# Mutating an antibody Fv against FrhD

Target, coenzyme F420 hydrogenase subunit delta (FrhD) from Methanocaldococcus jannaschii: MNETMKAEIESQDDELFDLTPSYLKKEIMVLACGNILFADDGFSVHVIEKLNKILTDKEKQKIALVDAGAGAPQQVLTLIDENSKTKKIIVVDVIDWGIKPGEIKIIEKDELPNPKYHRLDSHDWPLAPLLREVAEKYNIEVKVVGCQAKYISEPDVYIGLSEEVEKAVDKAVEIILRELRGD

Starting Fv: VH: QVQLVQSGAEVKKPGASVKVSCKASGYTFTGYYMNWVRQAPGQGLEWMGDINPNSGGTNYDEKFQGRVTMTRDTSISTAYMELSRLRSDDTAVYYCARDYYRFWSGYMDVWGQGTTVTVSS VL: DIQMTQSPSFLSASVGDRVTITCRASQGISSYLAWYQQKPEKAPKRLIYAASSLQSGVPSRFSGSGSGTEFTLTISSLQPEDFATYYCQQYNSYPYTFGQGTKLEIK

The predicted pose of the binder on its target:
Amino acid sequence: MNETMKAEIESQDDELFDLTPSYLKKEIMVLACGNILFADDGFSVHVIEKLNKILTDKEKQKIALVDAGAGAPQQVLTLIDENSKTKKIIVVDVIDWGIKPGEIKIIEKDELPNPKYHRLDSHDWPLAPLLREVAEKYNIEVKVVGCQAKYISEPDVYIGLSEEVEKAVDKAVEIILRELRGD
Amino acid sequence: QVQLVQSGAEVKKPGASVKVSCKASGYTFTGYYMNWVRQAPGQGLEWMGDINPNSGGTNYDEKFQGRVTMTRDTSISTAYMELSRLRSDDTAVYYCARDYYRFWSGYMDVWGQGTTVTVSS
Amino acid sequence: DIQMTQSPSFLSASVGDRVTITCRASQGISSYLAWYQQKPEKAPKRLIYAASSLQSGVPSRFSGSGSGTEFTLTISSLQPEDFATYYCQQYNSYPYTFGQGTKLEIK
Repeated sequence: MNETMKAEIESQDDELFDLTPSYLKKEIMVLACGNILFADDGFSVHVIEKLNKILTDKEKQKIALVDAGAGAPQQVLTLIDENSKTKKIIVVDVIDWGIKPGEIKIIEKDELPNPKYHRLDSHDWPLAPLLREVAEKYNIEVKVVGCQAKYISEPDVYIGLSEEVEKAVDKAVEIILRELRGD
Repeated sequence: QVQLVQSGAEVKKPGASVKVSCKASGYTFTGYYMNWVRQAPGQGLEWMGDINPNSGGTNYDEKFQGRVTMTRDTSISTAYMELSRLRSDDTAVYYCARDYYRFWSGYMDVWGQGTTVTVSS
Repeated sequence: DIQMTQSPSFLSASVGDRVTITCRASQGISSYLAWYQQKPEKAPKRLIYAASSLQSGVPSRFSGSGSGTEFTLTISSLQPEDFATYYCQQYNSYPYTFGQGTKLEIK
């Protein structure tokens, strides 16, 4: 066995013991929250789908597109630790902010609720204070791209966005691309 | 139509425990935090704690820590609040109230009808 | 804990009046403030969230403003059905805390 083969075997052994989710091995996470089955609640999934088509393979080496809509986005955040490569999190979700449907509000890390309970288990916190706590603890940049929903059909299944929220998908993609590409 | 229906009024003696139930309908029960808030006669609202129905994880106000237990049964979409070692000043109406799911939690959009708990000798 | 102080605790006004209720936080809460209306023997009802966002189905005569530590609820033209107790509540930090309430009576 030559030196090159031995180095590759040792590298493979290290990877076999690495249980870190692949999205934590990338510097930027785009986290989609919402359920495509409930009308405008599917906004973030549509944004992620367009980003997946637009981003180059080279860009995707540094950018993780994470759909947490079927799971708990809190669980995604609680897996972040000091060994994670994450340096920026962009959250995409619908909001209830009382603005016009389809309007986008950008929320920065320092605008998130500031939790006070040091004894709380982080995976049981509501999403907004959890995001701030994780971001402050690990010095992660945060941007929330929120779209005011018009209609959320839960518990009834309805696949499709309202006209206003559908138009907002392209706006959100544009905002996120500028953020991802350093504009 | 989102609805929270609570168990009926209770009369207890000091030192006893009470367990109030809150049955949810019209939404995905595990997707929203459930809060418990009480109101003593003629007094304001007092937050006691919340539960994440998906994980069962809880957050309690320190003044109830050690006396309150919040639980849920996801198979019947029901949350419970149990308060032990009851005192006369625990006499109040106890409300369950649903939180907003996602990003914005802490404000309660749907409330149960309330459960009167009377603690007297 | 963040203390929430409402002013006034009691208010008497006539139908058609403009009514303002204030709420002060003991430390900054950004815009993480809600207002609730509670009628006698009823559960509270959310009116406003995020300091200024009107809950769907709430009449437009209700409005909220403020950020940081000082907040107001305004009823622009008081109606007979607005007789109630009003509470502010912060949700910036655990534990969530309520103001002591403002009882609004109609003359």

Antibody residues carry HC (heavy chain) or LC (light chain), and unprefixed residues are the target's. Numbering is sequential along each chain.

The site mixes acidic and hydrophobic surfaces. In CDR-H3, HC Arg102 meets Asp41 and Asp93, HC Phe103 lies against Leu127 and Ala128, and HC Trp104 touches Trp97. The other heavy-chain loops reach Asp124 and Glu154, while the light chain covers Trp97 and the stretch around Pro113. All structures and binding effects here come from computation and would need testing by experiment.

## 1. HC Asp99Ser

HC Asp99, in CDR-H3, has no lasting contact with the target. With serine there, predicted binding is much stronger, and this design becomes the running best. Serine makes no steady contact either, so contacts do not explain the gain. Removing a negative charge near an acidic site may help.

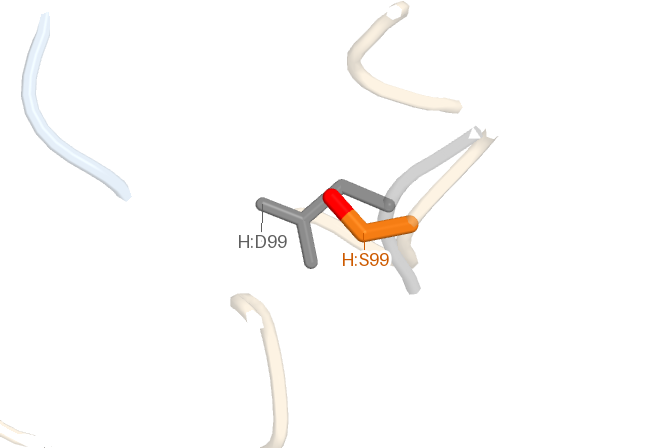
HC Asp99Ser, old side chain gray and new orange, with no target residue (blue in other close-ups) near enough to draw. In every panel, a dashed line is a polar contact in that particular model; some don't hold up in repeat predictions, and the text doesn't count them.

## 2. HC Ser99Gly, LC Asn92Tyr

HC Ser99 stays off the target, while LC Asn92 in CDR-L3 touches Pro113. The pair ranks higher and is carried forward. Glycine adds no contact, but the tyrosine spans Pro113, Asn114 and Tyr117, and HC Tyr101 gains a hydrogen bond to Asp41. Broader coverage or a more flexible CDR-H3 could be responsible.

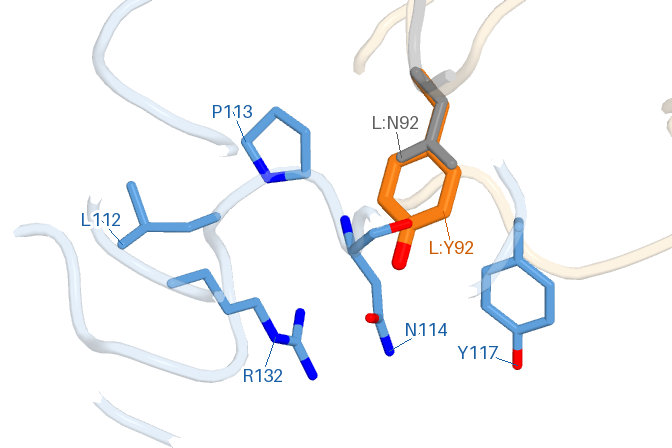
LC Asn92Tyr beside Pro113, Asn114 and Tyr117.

## 3. LC Tyr92Asn, LC Tyr94Trp

LC Tyr92 covers the Pro113 loop. Nearby, LC Tyr94 touches His118, Leu120, Trp125 and Pro126, and its backbone hydrogen-bonds to His118 and Arg119. Predicted binding is probably weaker, so the running best stands. The tryptophan retains only Pro126, the asparagine grazes its loop, and the binding pose moves. The bulkier ring may fit poorly, though the mutations are not separated.

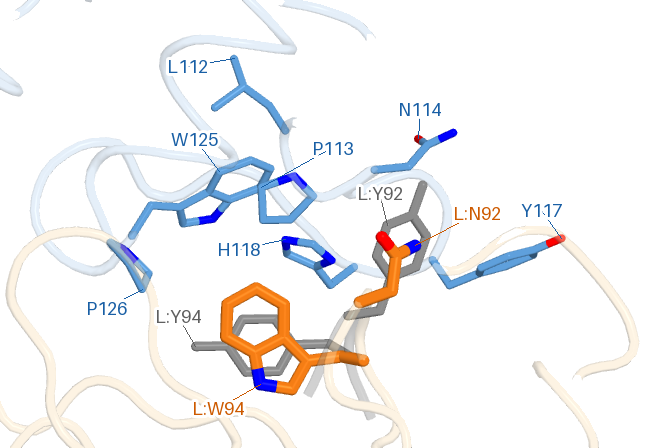
LC Tyr92Asn and LC Tyr94Trp with Pro113, His118, Trp125 and Pro126.

## 4. HC Gly57Lys

HC Gly57, in CDR-H2, just brushes Asp124. The design ranks far lower and is dropped. Lysine rests against Asp124 without forming a salt bridge, while HC Tyr33 loses its hydrogen bond to Trp125 and HC Glu62 its salt bridge with Arg119. The loop may need glycine's small size or backbone freedom.

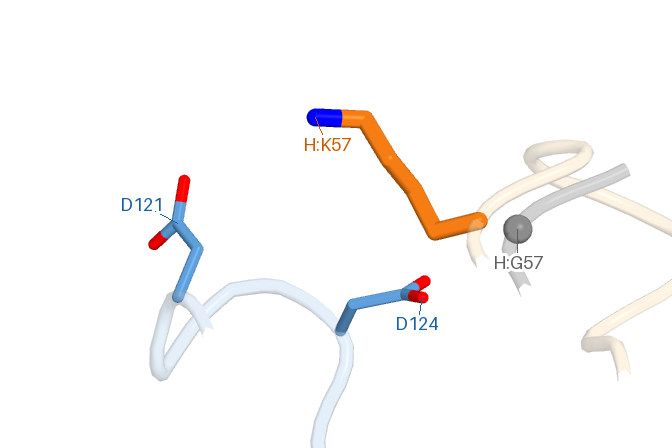
HC Gly57Lys near Asp121 and Asp124.

## 5. HC Gly106Ser, LC Tyr92Asn

HC Gly106 in CDR-H3 has no steady partner, and LC Tyr92 contacts Pro113, Asn114 and Tyr117. Predicted binding is slightly weaker, and neither mutation is kept. Serine finds no partner, asparagine holds only Pro113, and HC Tyr101 leaves Asp41. These losses could account for the small decline.

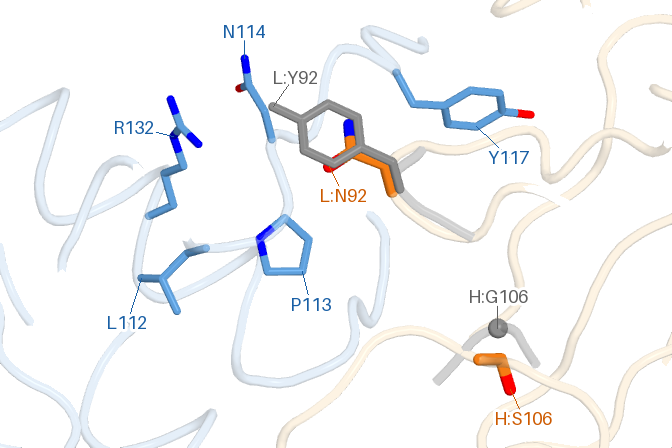
LC Tyr92Asn and HC Gly106Ser, with Pro113, Asn114 and Tyr117.

## 6. HC Phe103Tyr, LC Tyr92Asn

HC Phe103 sits against Leu127 and Ala128, sharing a backbone hydrogen bond with the latter, while LC Tyr92 lines the Pro113 loop. This combination ranks lower and is set aside. HC Tyr103 hydrogen-bonds to Asp93 but loses the Ala128 bond, and LC Asn92 pairs with the backbone of Asn114. Burying a hydroxyl in largely hydrophobic surroundings may be costly, though the light-chain mutation could contribute.

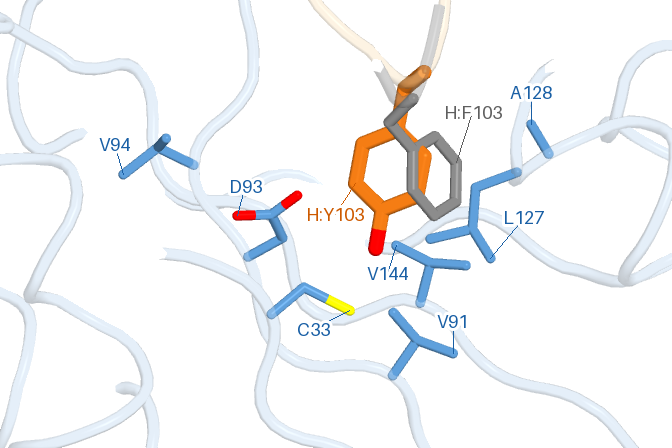
HC Phe103Tyr among Val91, Asp93, Leu127 and Ala128.

## 7. HC Trp104Phe, LC Tyr92Asn

HC Trp104 contacts Trp97, Ile107, Leu112 and Ala128, and LC Tyr92 again starts on the Pro113 loop. The ranking is about level, leaving design 2 as the running best. Phenylalanine settles against Ile95, Asp96 and Trp97, while asparagine makes only glancing contact. A smaller aromatic that still reaches Trp97 appears tolerable.

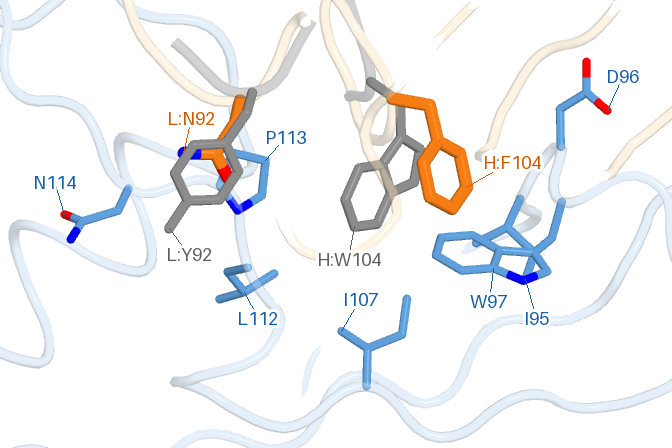
HC Trp104Phe and LC Tyr92Asn with Ile95, Trp97 and Pro113.

## 8. HC Tyr33Trp, HC Asn54Arg, HC Phe103Leu

HC Tyr33 in CDR-H1 hydrogen-bonds to Asp124 and Trp125 and touches Pro126. HC Asn54 in CDR-H2 has no steady contact, and HC Phe103 meets Leu127 and Ala128. Predicted binding is stronger, and all three mutations enter the running best.

Tryptophan gives up those hydrogen bonds and lies along Asp124 to Pro126. Arginine skims Gly71, while leucine adds Ile95 and preserves the Ala128 backbone bond. LC Tyr92 also gains a hydrogen bond to Arg132. A closer shape match is plausible, but no single mutation can be credited.

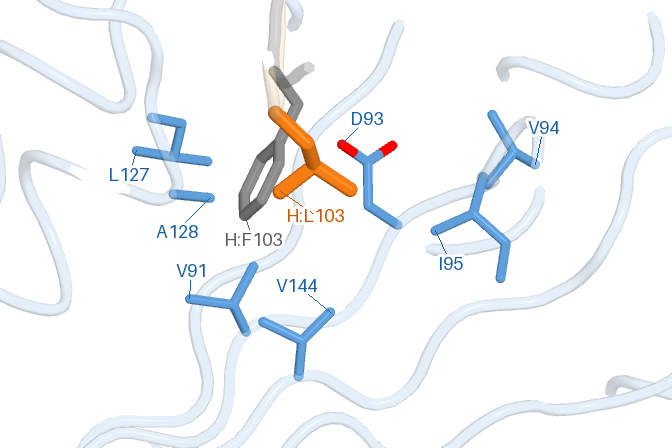
HC Phe103Leu with Ile95, Leu127 and Ala128.

## 9. HC Gly31Tyr, HC Val110Tyr, LC Ser93Thr

Neither HC Gly31 (CDR-H1) nor HC Val110 (CDR-H3) steadily engages the target. LC Ser93 hydrogen-bonds to the Asn114 backbone. Predicted binding is essentially unchanged, so none of the mutations is retained. HC Tyr31 reaches Phe38 and Glu154 and hydrogen-bonds to Asp41, HC Tyr110 stays clear, and threonine preserves serine's bond. The contacts do not explain the lack of gain.

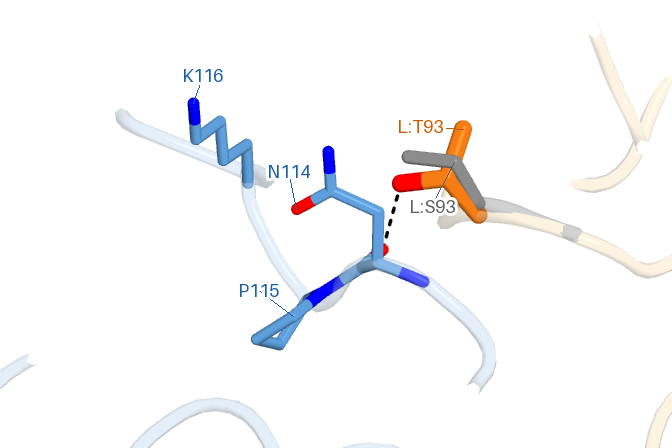
LC Ser93Thr beside Asn114, Pro115 and Lys116.

## 10. LC Tyr91Trp

LC Tyr91, in CDR-L3, has no regular target partner. The design ranks about the same, and the running best holds. Tryptophan only brushes Pro113, which may be too little to matter.

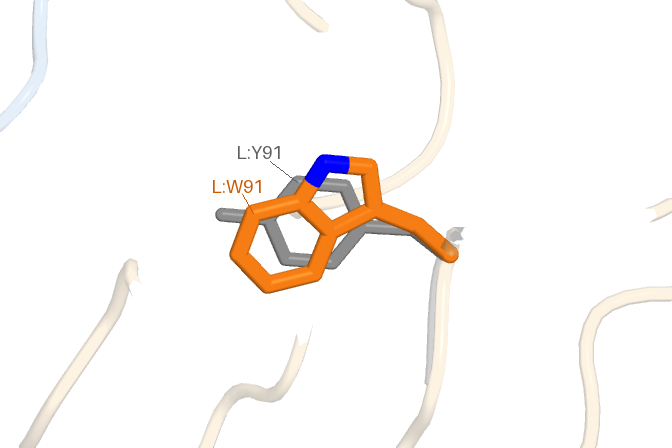
LC Tyr91Trp, with no target residue close enough to show.

## 11. HC Thr28Trp, HC Tyr100Trp, LC Tyr96Met

HC Thr28 in CDR-H1 hydrogen-bonds to Glu154. HC Tyr100 lightly touches Val94 and Ile152, as LC Tyr96 does Pro126. Together the mutations weaken predicted binding and are discarded. HC Trp28 still touches Glu154 but bonds to it only through the backbone, HC Trp100 meets Asp96, and methionine loses touch with the target. Losing the threonine hydroxyl or light-chain coverage of Pro126 may be the cost.

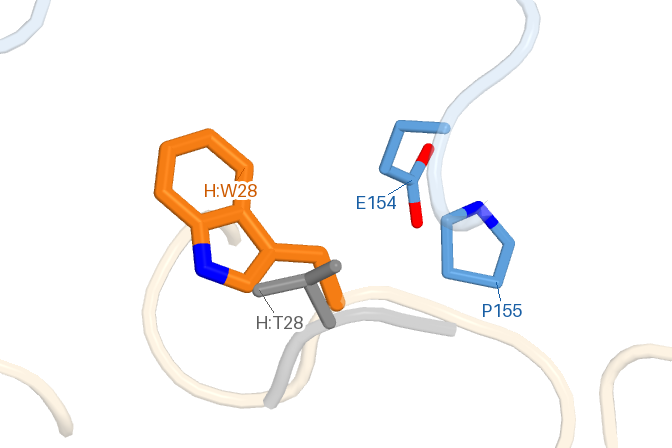
HC Thr28Trp next to Glu154 and Pro155.

## 12. LC Tyr92Asn, LC Ser93Thr

LC Tyr92 touches Pro113 and hydrogen-bonds to Arg132, and both it and LC Ser93 bond to the Asn114 backbone. The ranking hardly moves, and design 8 remains the running best. Both replacements keep their Asn114 bonds, and threonine adds Lys116. That may offset the missing ring, or the ring may contribute little.

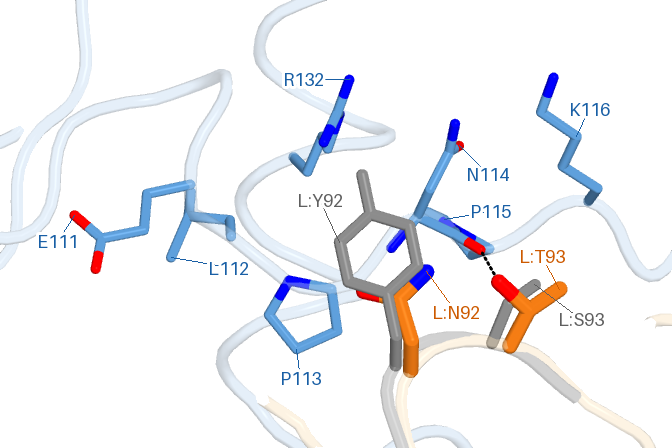
LC Tyr92Asn and LC Ser93Thr with Pro113, Asn114, Lys116 and Arg132.

## 13. HC Trp33Tyr, HC Leu103Ile, LC Tyr92Asn

HC Trp33 covers Asp124 to Pro126, HC Leu103 contacts Ile95, Leu127 and Ala128, and LC Tyr92 reaches Pro113, Asn114 and Arg132. The result ranks lower and is not kept. HC Tyr33 recovers its hydrogen bonds, but isoleucine loses Ile95 and the Ala128 backbone bond, and asparagine scarcely reaches the target. Isoleucine's branching near the backbone may fit poorly, although either reversion could also matter.

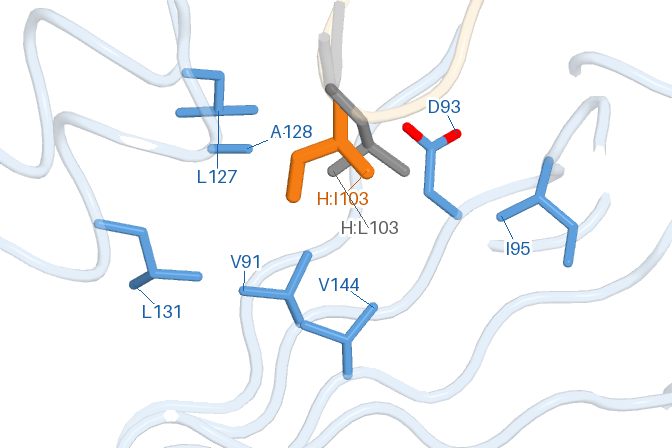
HC Leu103Ile among Ile95, Leu127, Ala128 and Leu131.

## 14. HC Gly31Tyr, HC Met108Phe, LC Tyr91Trp

HC Gly31, HC Met108 (CDR-H3) and LC Tyr91 all lack steady target contacts. Predicted binding is slightly stronger, giving a new running best. HC Tyr31 nestles against Phe38, Ala70 and Glu154 and hydrogen-bonds to Asp41. LC Trp91 now meets Trp97, while HC Phe108 stays off the target. The mutations shared with designs 9 and 10 bring no gain there, so the benefit may come from their combination or indirectly from HC Phe108.

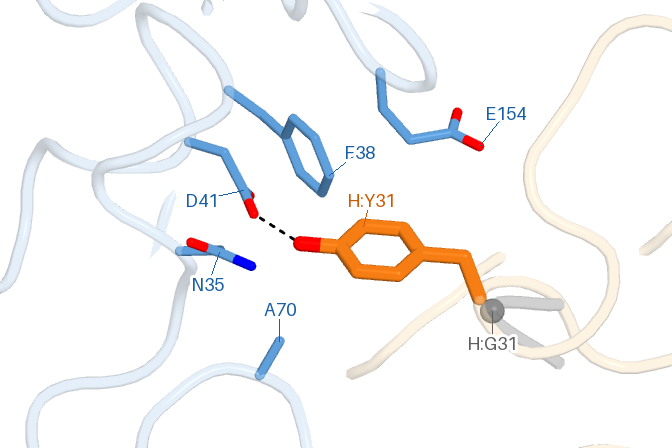
HC Gly31Tyr with Phe38, Asp41, Ala70 and Glu154.

## 15. HC Arg102Tyr

HC Arg102 forms salt bridges with Asp41 and Asp93, touches Cys33 and shares a backbone hydrogen bond with Leu127. The mutant ranks far lower and is rejected. Tyrosine touches Gly34 and hydrogen-bonds to Asp41, but the salt bridges and the Leu127 bond disappear. A neutral ring probably cannot replace a positive charge between these carboxylates.

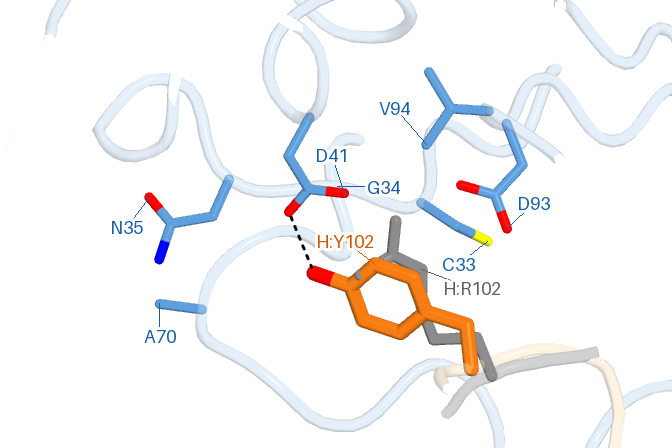
HC Arg102Tyr with Cys33, Gly34, Asp41 and Asp93.

## The final design and what the target favors

Design 14 is the overall best, ranking far higher than the start, with a confidently predicted interface. It carries HC Gly31Tyr, HC Tyr33Trp, HC Asn54Arg, HC Asp99Gly, HC Phe103Leu, HC Met108Phe, LC Tyr91Trp and LC Asn92Tyr.

Final Fv: VH: QVQLVQSGAEVKKPGASVKVSCKASGYTFTYYWMNWVRQAPGQGLEWMGDINPRSGGTNYDEKFQGRVTMTRDTSISTAYMELSRLRSDDTAVYYCARGYYRLWSGYFDVWGQGTTVTVSS VL: DIQMTQSPSFLSASVGDRVTITCRASQGISSYLAWYQQKPEKAPKRLIYAASSLQSGVPSRFSGSGSGTEFTLTISSLQPEDFATYYCQQWYSYPYTFGQGTKLEIK

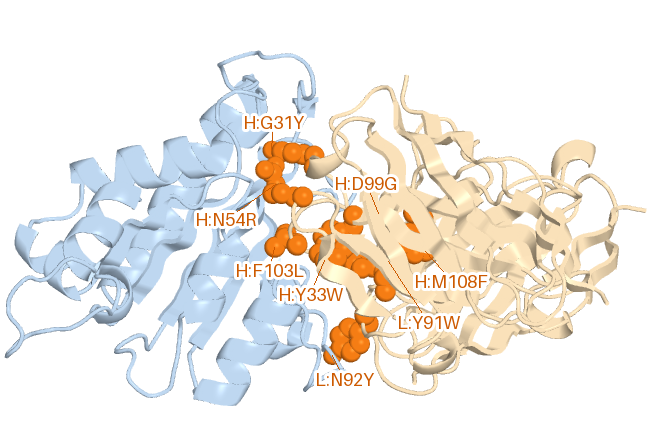
The final complex, target pale blue and binder pale orange, with side chains that differ from the start as orange spheres.

The predictions most clearly favor arginine at HC 102 to meet Asp41 and Asp93, a small neutral residue at HC 99, and glycine at HC 57. Less certainly, because the mutations come in groups, they favor leucine at HC 103 against Leu127 and Ala128, tryptophan at HC 33 along Asp124 to Pro126, and tyrosine at HC 31 near Phe38. Either aromatic tried at HC 104 appears to suit Trp97, and tyrosine at LC 92 seems at most a modest help on the Pro113 loop.

The predictions disfavor aspartate at HC 99, lysine at HC 57 and trading the charge at HC 102 for tyrosine. More tentatively, they argue against tyrosine or isoleucine at HC 103 and tryptophan at HC 28 or LC 94.